# Side-chain changes in a minibinder against FliJ

The binder covered a largely helical surface near the C-terminal end of the target, the flagellar export protein FliJ. This surface combined hydrophobic side chains with charged lysines and glutamates, and the 74-residue minibinder faced it with helices 1 and 3.

Target sequence: MPRGVRKSSLLKLQEELKNTQDAIEQYKAAIKTQEERAKQIQEEIKLEEFKEISAILEEKNMSVTDLKEILLSKD

Starting design: HSMLEMTTIILFVRLIRLQKSDSPDKERNIKRTLNDLRRIRRRVKKAGDKELLKIADWLIDAAKIMLREVRRAQ

This is the structural model for those sequences.
């Protein structure tokens, strides 16, 4: 085996490790971006639920008991 | 109806009206309502009313989201 192949082989593995570690960090950043988007969507869903329930309560003049039933049934 | 239940529904009605409001005082009034919800939540928890506690937490979450939206719109 040529001596340049052994030095090149070690440097190639070190470079491969670095590239793999960099790719892992890119995936972590992408996961974080999606987690932030999911949290934002969950907040939007909660606000839309509030608006929907509010419209129902205003239309029907519902009581606290009715509100409890609606909120507990969402589980 | 207990006093805690009636207070919770009053705060709910206040949030309904605030959500629809274009008043320049909207942010301040949402913050006041959120603080009132946190106070009633403590009393509801002490009373052991798990169902009303769930309603109070739901209202608190809604108020927090509304407050963030109003602040971002400025």
């Amino acid at each position: 085996m040529p001596r340049g192949v052994r030095k090149s082989s070690l440097l190639k593995l070190q470079e491969e490790l670095k590239n793999t570690q960099d790719a892992i960090e890119q995936y972590k950043a992408a996961i974080k971006t999606q987690e932030e988007r999911a949290k934002q969507i969950q907040e939007e869903i909660k606000l839309e639920e509030f608006k929907e329930i509010s419209a129902i309560l205003e239309e029907k003049n519902m009581s606290v008991t009715d509100l409890k039933e609606i909120l507990l049934s969402k589980d | 109806h207990s006093m805690l239940e009636m207070t919770t529904i009053i705060l709910f009605v206040r949030l309904i009206r605030l959500q629809k409001s274009d008043s320049p005082d909207k942010e301040r009034n949402i913050k006041r309502t959120l603080n009132d919800l946190r106070r009633i939540r403590r009393r509801v928890k002490k009373a052991g009313d798990k169902e009303l506690l769930k309603i109070a937490d739901w209202l608190i979450d809604a108020a927090k989201i509304m407050l963030r939206e109003v602040r971002r719109a400025q």

All structures were predicted, and every outcome was computed from their interfaces rather than measured. Each trial changed the binder's parent sequence, meaning the best design up to that point.

## Trial 1: Lys54Phe + Ile55Trp

On binder helix 3, Lys54 lay against the target's Leu72 and formed a salt bridge with its Asp75, while Ile55 contacted target Leu67, Lys68 and Leu71. With both made aromatic, predicted affinity was lower, and the pair was dropped. The complex could not be modelled reliably. Lost charge pairing or crowding may have been responsible.

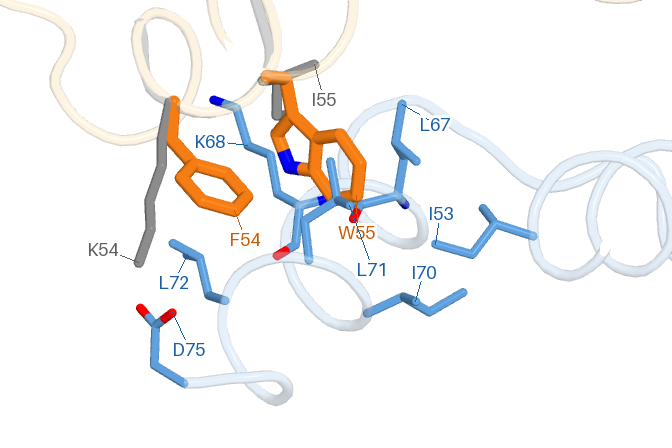
Lys54Phe + Ile55Trp overlaid on the parent's pose near target Leu67, Lys68, Leu72 and Asp75, with old side chains gray, new ones orange and target residues blue. In every panel, a dashed line is a polar contact in that particular model; a bond that most other predictions lack is treated as absent in the text.

## Trial 2: Ile9Met

Ile9, on binder helix 1, rested on the target's Val64. Methionine here raised computed binding, and the variant became the parent sequence. Met9 kept that contact, and binder Trp58 gained one with target Leu67. The flexible, unbranched chain may have let the hydrophobic surfaces settle together.

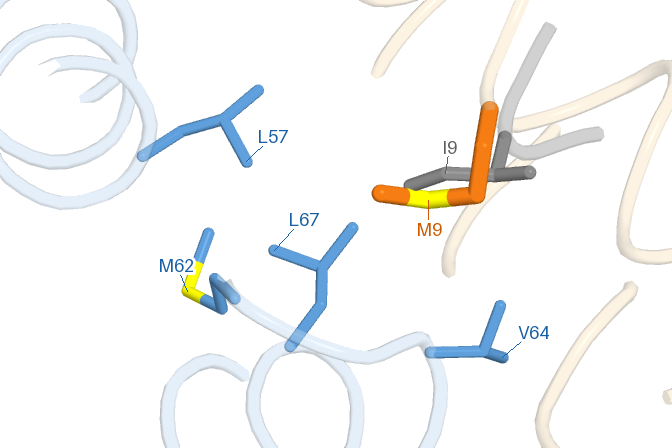
Ile9Met beside target Met62, Val64 and Leu67.

## Trial 3: Ile55Gln + Arg68Glu

Binder Ile55 sat against target Leu67, Lys68 and Leu71, and binder Arg68, further along helix 3, paired with target Glu43. Predicted affinity decreased sharply, and the parent stayed. No dependable pose emerged. A polar amide among leucines and an acid facing another acid were both plausible causes.

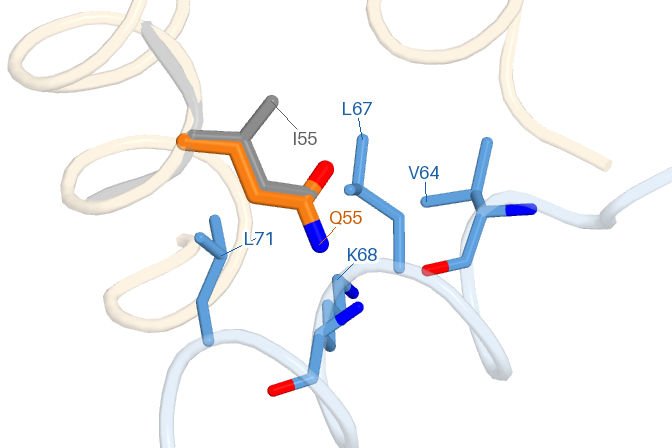
Ile55Gln overlaid on the parent's pose, with target Leu67, Lys68 and Leu71.

## Trial 4: Phe12Tyr

The ring of Phe12, on binder helix 1, met the target's Phe50, Leu57 and Leu67. Adding a hydroxyl was expected to hurt, so phenylalanine remained. Tyr12 kept those contacts and hydrogen-bonded to target Ser54, but that bond perhaps failed to repay the cost of removing water from the hydroxyl.

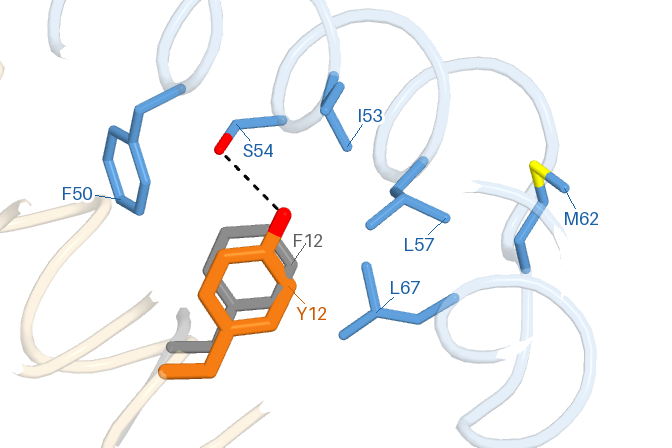
Phe12Tyr among target Phe50, Ser54, Leu57 and Leu67.

## Trial 5: Lys20Arg + Glu51Asp

Lys20 of binder helix 1 formed a salt bridge with target Glu58, and Glu51 of helix 3 lay against target Lys68. Computed binding was essentially unchanged, and the parent was retained. Arg20 preserved the bridge, while Asp51 touched target Lys68 and Leu72. Both changes conserved charge, which probably explained the tolerance.

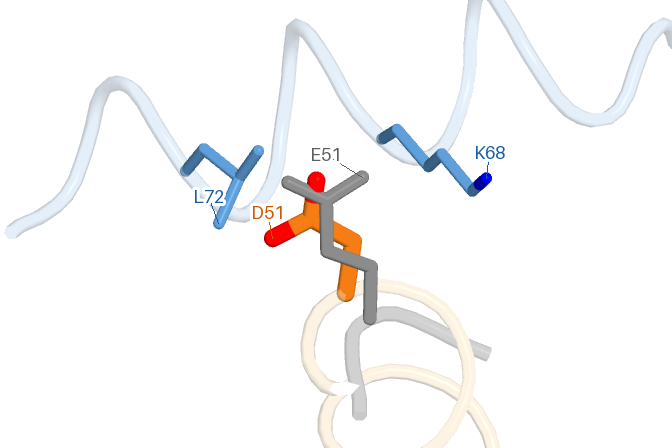
Glu51Asp next to target Lys68 and Leu72.

## Trial 6: Met6Arg + Lys20Arg

Met6, on binder helix 1, had no consistent target contact, whereas Lys20 paired with target Glu58. Predicted affinity increased, and both arginines were carried forward. Arg20 held the bridge, and Arg6 still had no steady partner. Binder Met9 now reached target Met62 and Leu67, and binder Phe12 reached target Ser54. Helix 1 may have seated more closely, although neither change was tested alone.

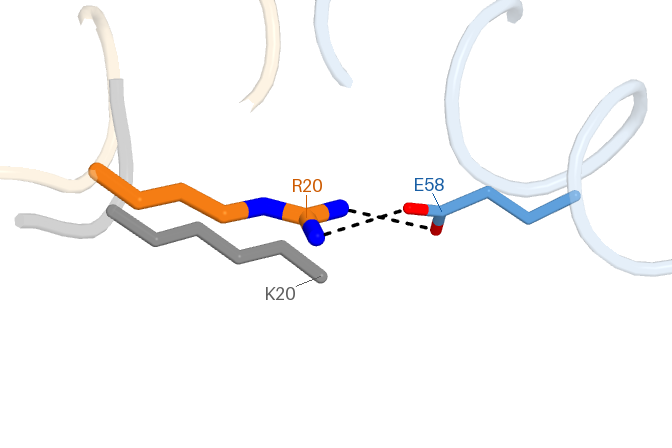
Lys20Arg opposite target Glu58.

## Trial 7: Phe12Leu + Lys54Thr

Binder Phe12 by now contacted target Phe50, Ser54, Leu57, Met62 and Leu67, and binder Lys54 leaned on target Leu72. Computed binding went down steeply, and neither change was kept. Leu12 retained only target Phe50 and Leu57, and Thr54 made no lasting contact. Binder Met9 and Val13 also lost target Met62, and Met9 lost target Leu67. Either shorter side chain could have loosened the fit.

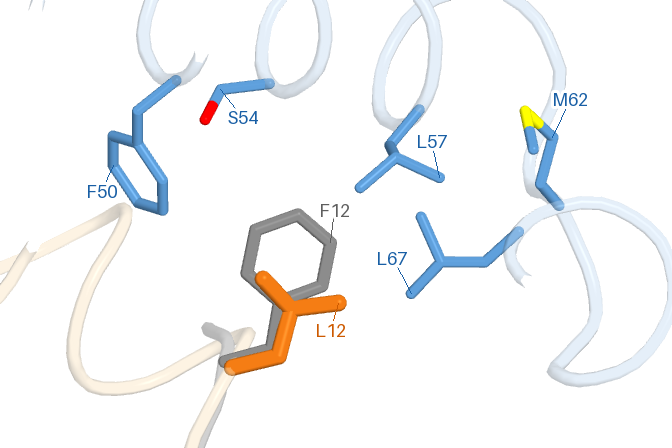
Phe12Leu with target Phe50, Leu57, Met62 and Leu67.

## Trial 8: Gln19Glu

Gln19, on binder helix 1, lay against the target's Phe50 and Lys51. Glutamate gave a lower predicted affinity and was set aside. New salt bridges joined Glu19 to target Lys51 and binder Asp49 to target Lys68. However, binder Met9 and Phe12 lost target Met62, and Phe12 lost target Ser54. The charge pairs apparently did not compensate for poorer packing.

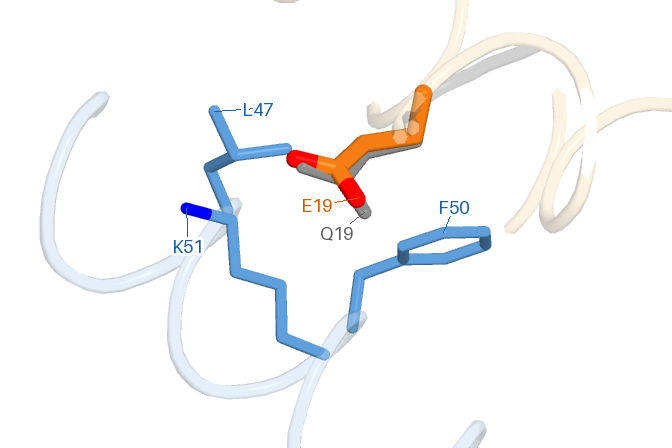
Gln19Glu near target Phe50 and Lys51.

## Trial 9: Phe12Val

This change put a small, branched side chain where binder Phe12 spanned the target's Phe50, Ser54, Leu57, Met62 and Leu67. It was expected to hurt considerably and was not adopted. Val12 only grazed target Leu57 and Leu67, and binder Met9 and Val13 lost target Met62. Despite new contacts from binder Asp49 and Leu52 to target Lys68, valine seemed too small to fill the site.

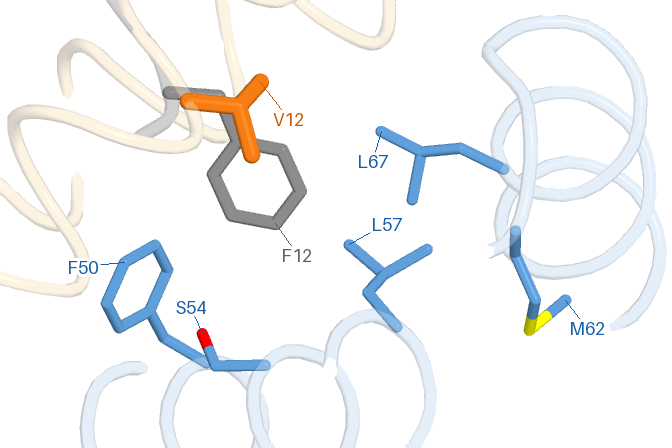
Phe12Val facing target Phe50, Leu57 and Leu67.

## Trial 10: Asp49Gly

Asp49, in a binder loop, only brushed the target's Lys68. With glycine, predicted affinity was much lower, so aspartate stayed. Gly49 had no persistent contact, binder Phe12 lost target Ser54, and binder Val13 lost target Met62. These contacts hardly explained so large an effect; a more flexible loop may have disturbed the arrangement of the helices.

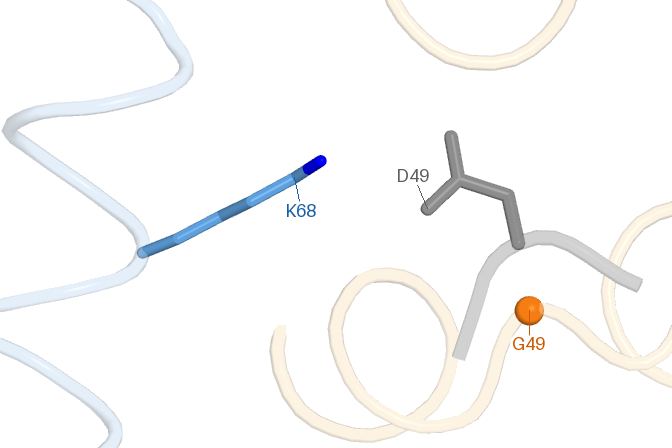
Asp49Gly near target Lys68.

## Trial 11: Trp58Ile + Ile65Ser

On binder helix 3, Trp58 covered target Phe50, Ile53, Leu67 and Leu71, and Ile65 lay along target Glu43 and Lys46. Computed binding fell a long way, leaving the parent in place. The binder's position became uncertain. Both changes removed nonpolar surface, a likely cause, but their shares could not be separated.

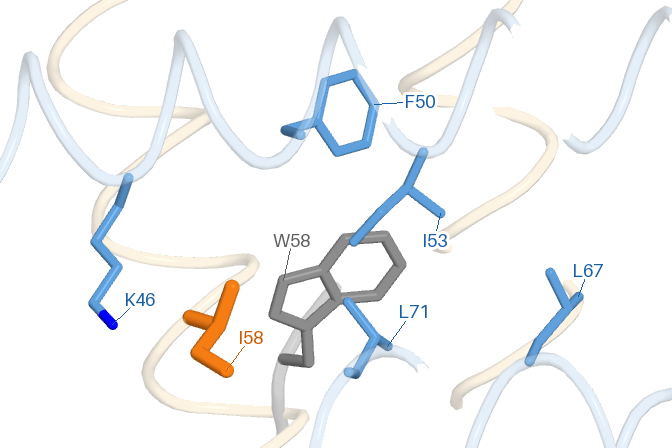
Trp58Ile with target Phe50, Ile53, Leu67 and Leu71.

## Trial 12: Leu15Phe

Leu15, on binder helix 1, touched the target's Phe50. Replacing it with phenylalanine decreased predicted affinity greatly, and leucine was retained. The model offered no trustworthy pose. Since other binder side chains already surrounded target Phe50, there may have been no room for a rigid ring.

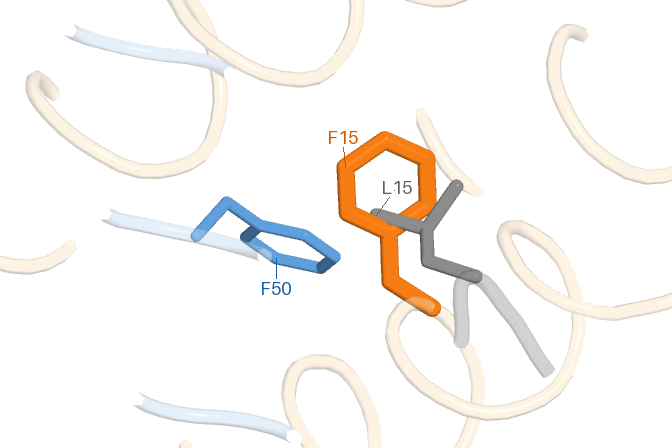
Leu15Phe beside target Phe50.

## Trial 13: Ala62Asn + Glu69Met

On binder helix 3, Ala62 contacted target Phe50, and Glu69 scarcely reached target Leu47. Predicted affinity was higher, and both changes entered the parent sequence. Asn62 stayed against target Phe50, while Met69 packed against target Leu47. Giving that leucine a hydrophobic neighbour in place of a charge was a plausible reason, though neither change was isolated.

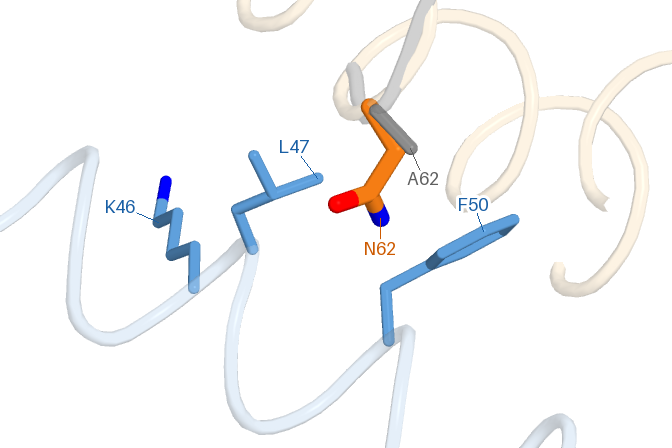
Ala62Asn near target Lys46, Leu47 and Phe50.

## Trial 14: Ile55Val

Binder Ile55, lying against target Leu67, Lys68 and Leu71, was shortened by a carbon. Computed binding held about level, and isoleucine was kept. Val55 made the same contacts, and binder Leu52 gained one with target Lys68. Either branched hydrophobic side chain appeared to suit this site.

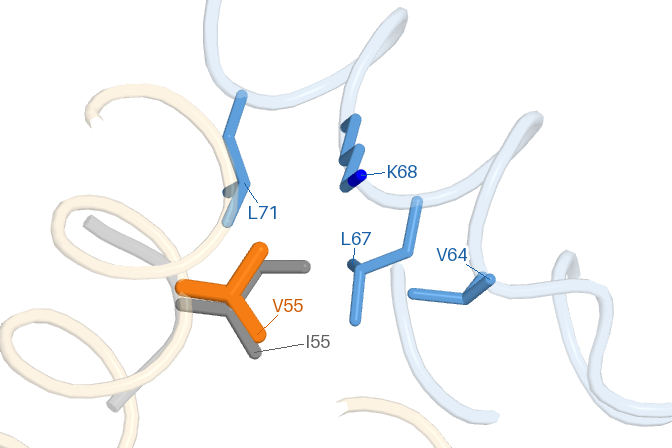
Ile55Val among target Leu67, Lys68 and Leu71.

## Trial 15: Ile30Leu + Glu51Asp

Ile30, on binder helix 2, had no regular target contact, while binder Glu51 touched target Lys68 and Leu72. The pair was expected to make little difference, and the parent stood. Leu30 remained outside the interface, and Asp51 kept only target Lys68. The contact with target Leu72 probably contributed little.

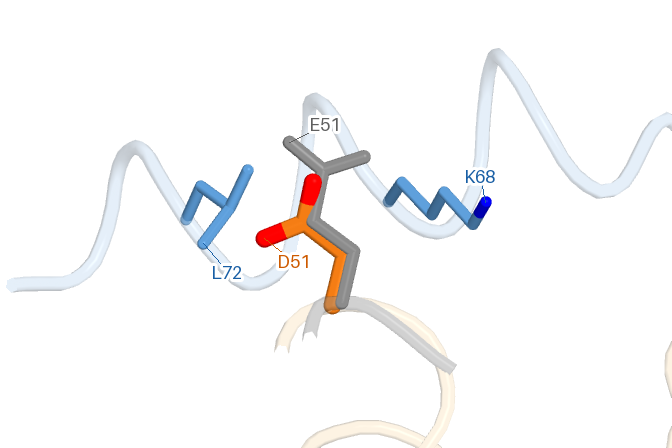
Glu51Asp alongside target Lys68 and Leu72.

## Trial 16: Phe12Tyr + Gln19Glu

Binder Phe12 occupied the site between target Phe50, Ser54, Leu57, Met62 and Leu67, with binder Gln19 against target Phe50 and Lys51. Computed binding went down, and the pair was discarded. Tyr12 again hydrogen-bonded to target Ser54, and Glu19 paired with target Lys51. But Glu19 and binder Met66 lost target Phe50, and binder Val13 lost target Met62. As in the separate trials, added polar bonds seemed not to cover their cost.

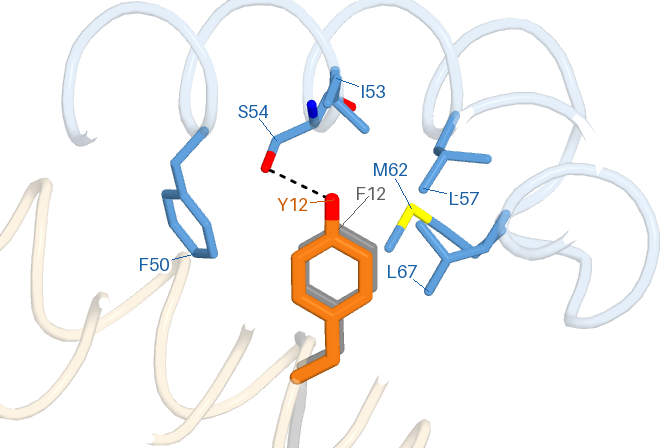
Phe12Tyr with target Phe50, Ser54, Leu57, Met62 and Leu67.

## The final design

The best design came from trial 13 and carried Met6Arg + Ile9Met + Lys20Arg + Ala62Asn + Glu69Met. Its interface was modelled with confidence, and its predicted affinity was far higher than that of the starting design.

Final sequence: HSMLERTTMILFVRLIRLQRSDSPDKERNIKRTLNDLRRIRRRVKKAGDKELLKIADWLIDNAKIMLRMVRRAQ

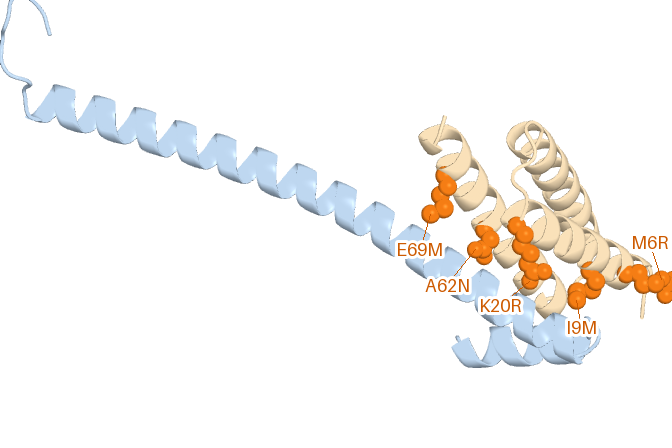
The final complex, with the target pale blue, the binder pale orange and the side chains that differ from the start as orange spheres.

## What this target wants from a binder

The predictions favored closely fitted hydrophobic packing over the target's Phe50, Leu57, Leu67 and Leu71. On the binder, this meant phenylalanine at 12, leucine at 15 and isoleucine or valine at 55. Methionine at 9 extended the coverage over target Met62 and Val64. Binder Trp58 and Ile65 also appeared worth keeping, and Asn62 with Met69 was favored over target Phe50 and Leu47, though each of these sets was tested only as a pair.

Around this core, the best model matched charges: binder Arg20 with target Glu58, binder Arg68 and Arg72 with target Glu43, and binder Glu5, Lys54 and Asp61 with target Lys68, Asp75 and Lys46, respectively. Arg6 accompanied a predicted gain without steadily touching the target, and binder position 51 tolerated either acid.

The predictions argued against shrinking binder Phe12 or giving it a hydroxyl, enlarging Leu15 to phenylalanine, charging Gln19 with an acid, and replacing loop Asp49 with glycine. Pairs that made binder position 55 bulky or polar also fared poorly. On this surface, an extra hydrogen bond or salt bridge did not by itself raise predicted affinity, and preserving the hydrophobic fit was the better guide.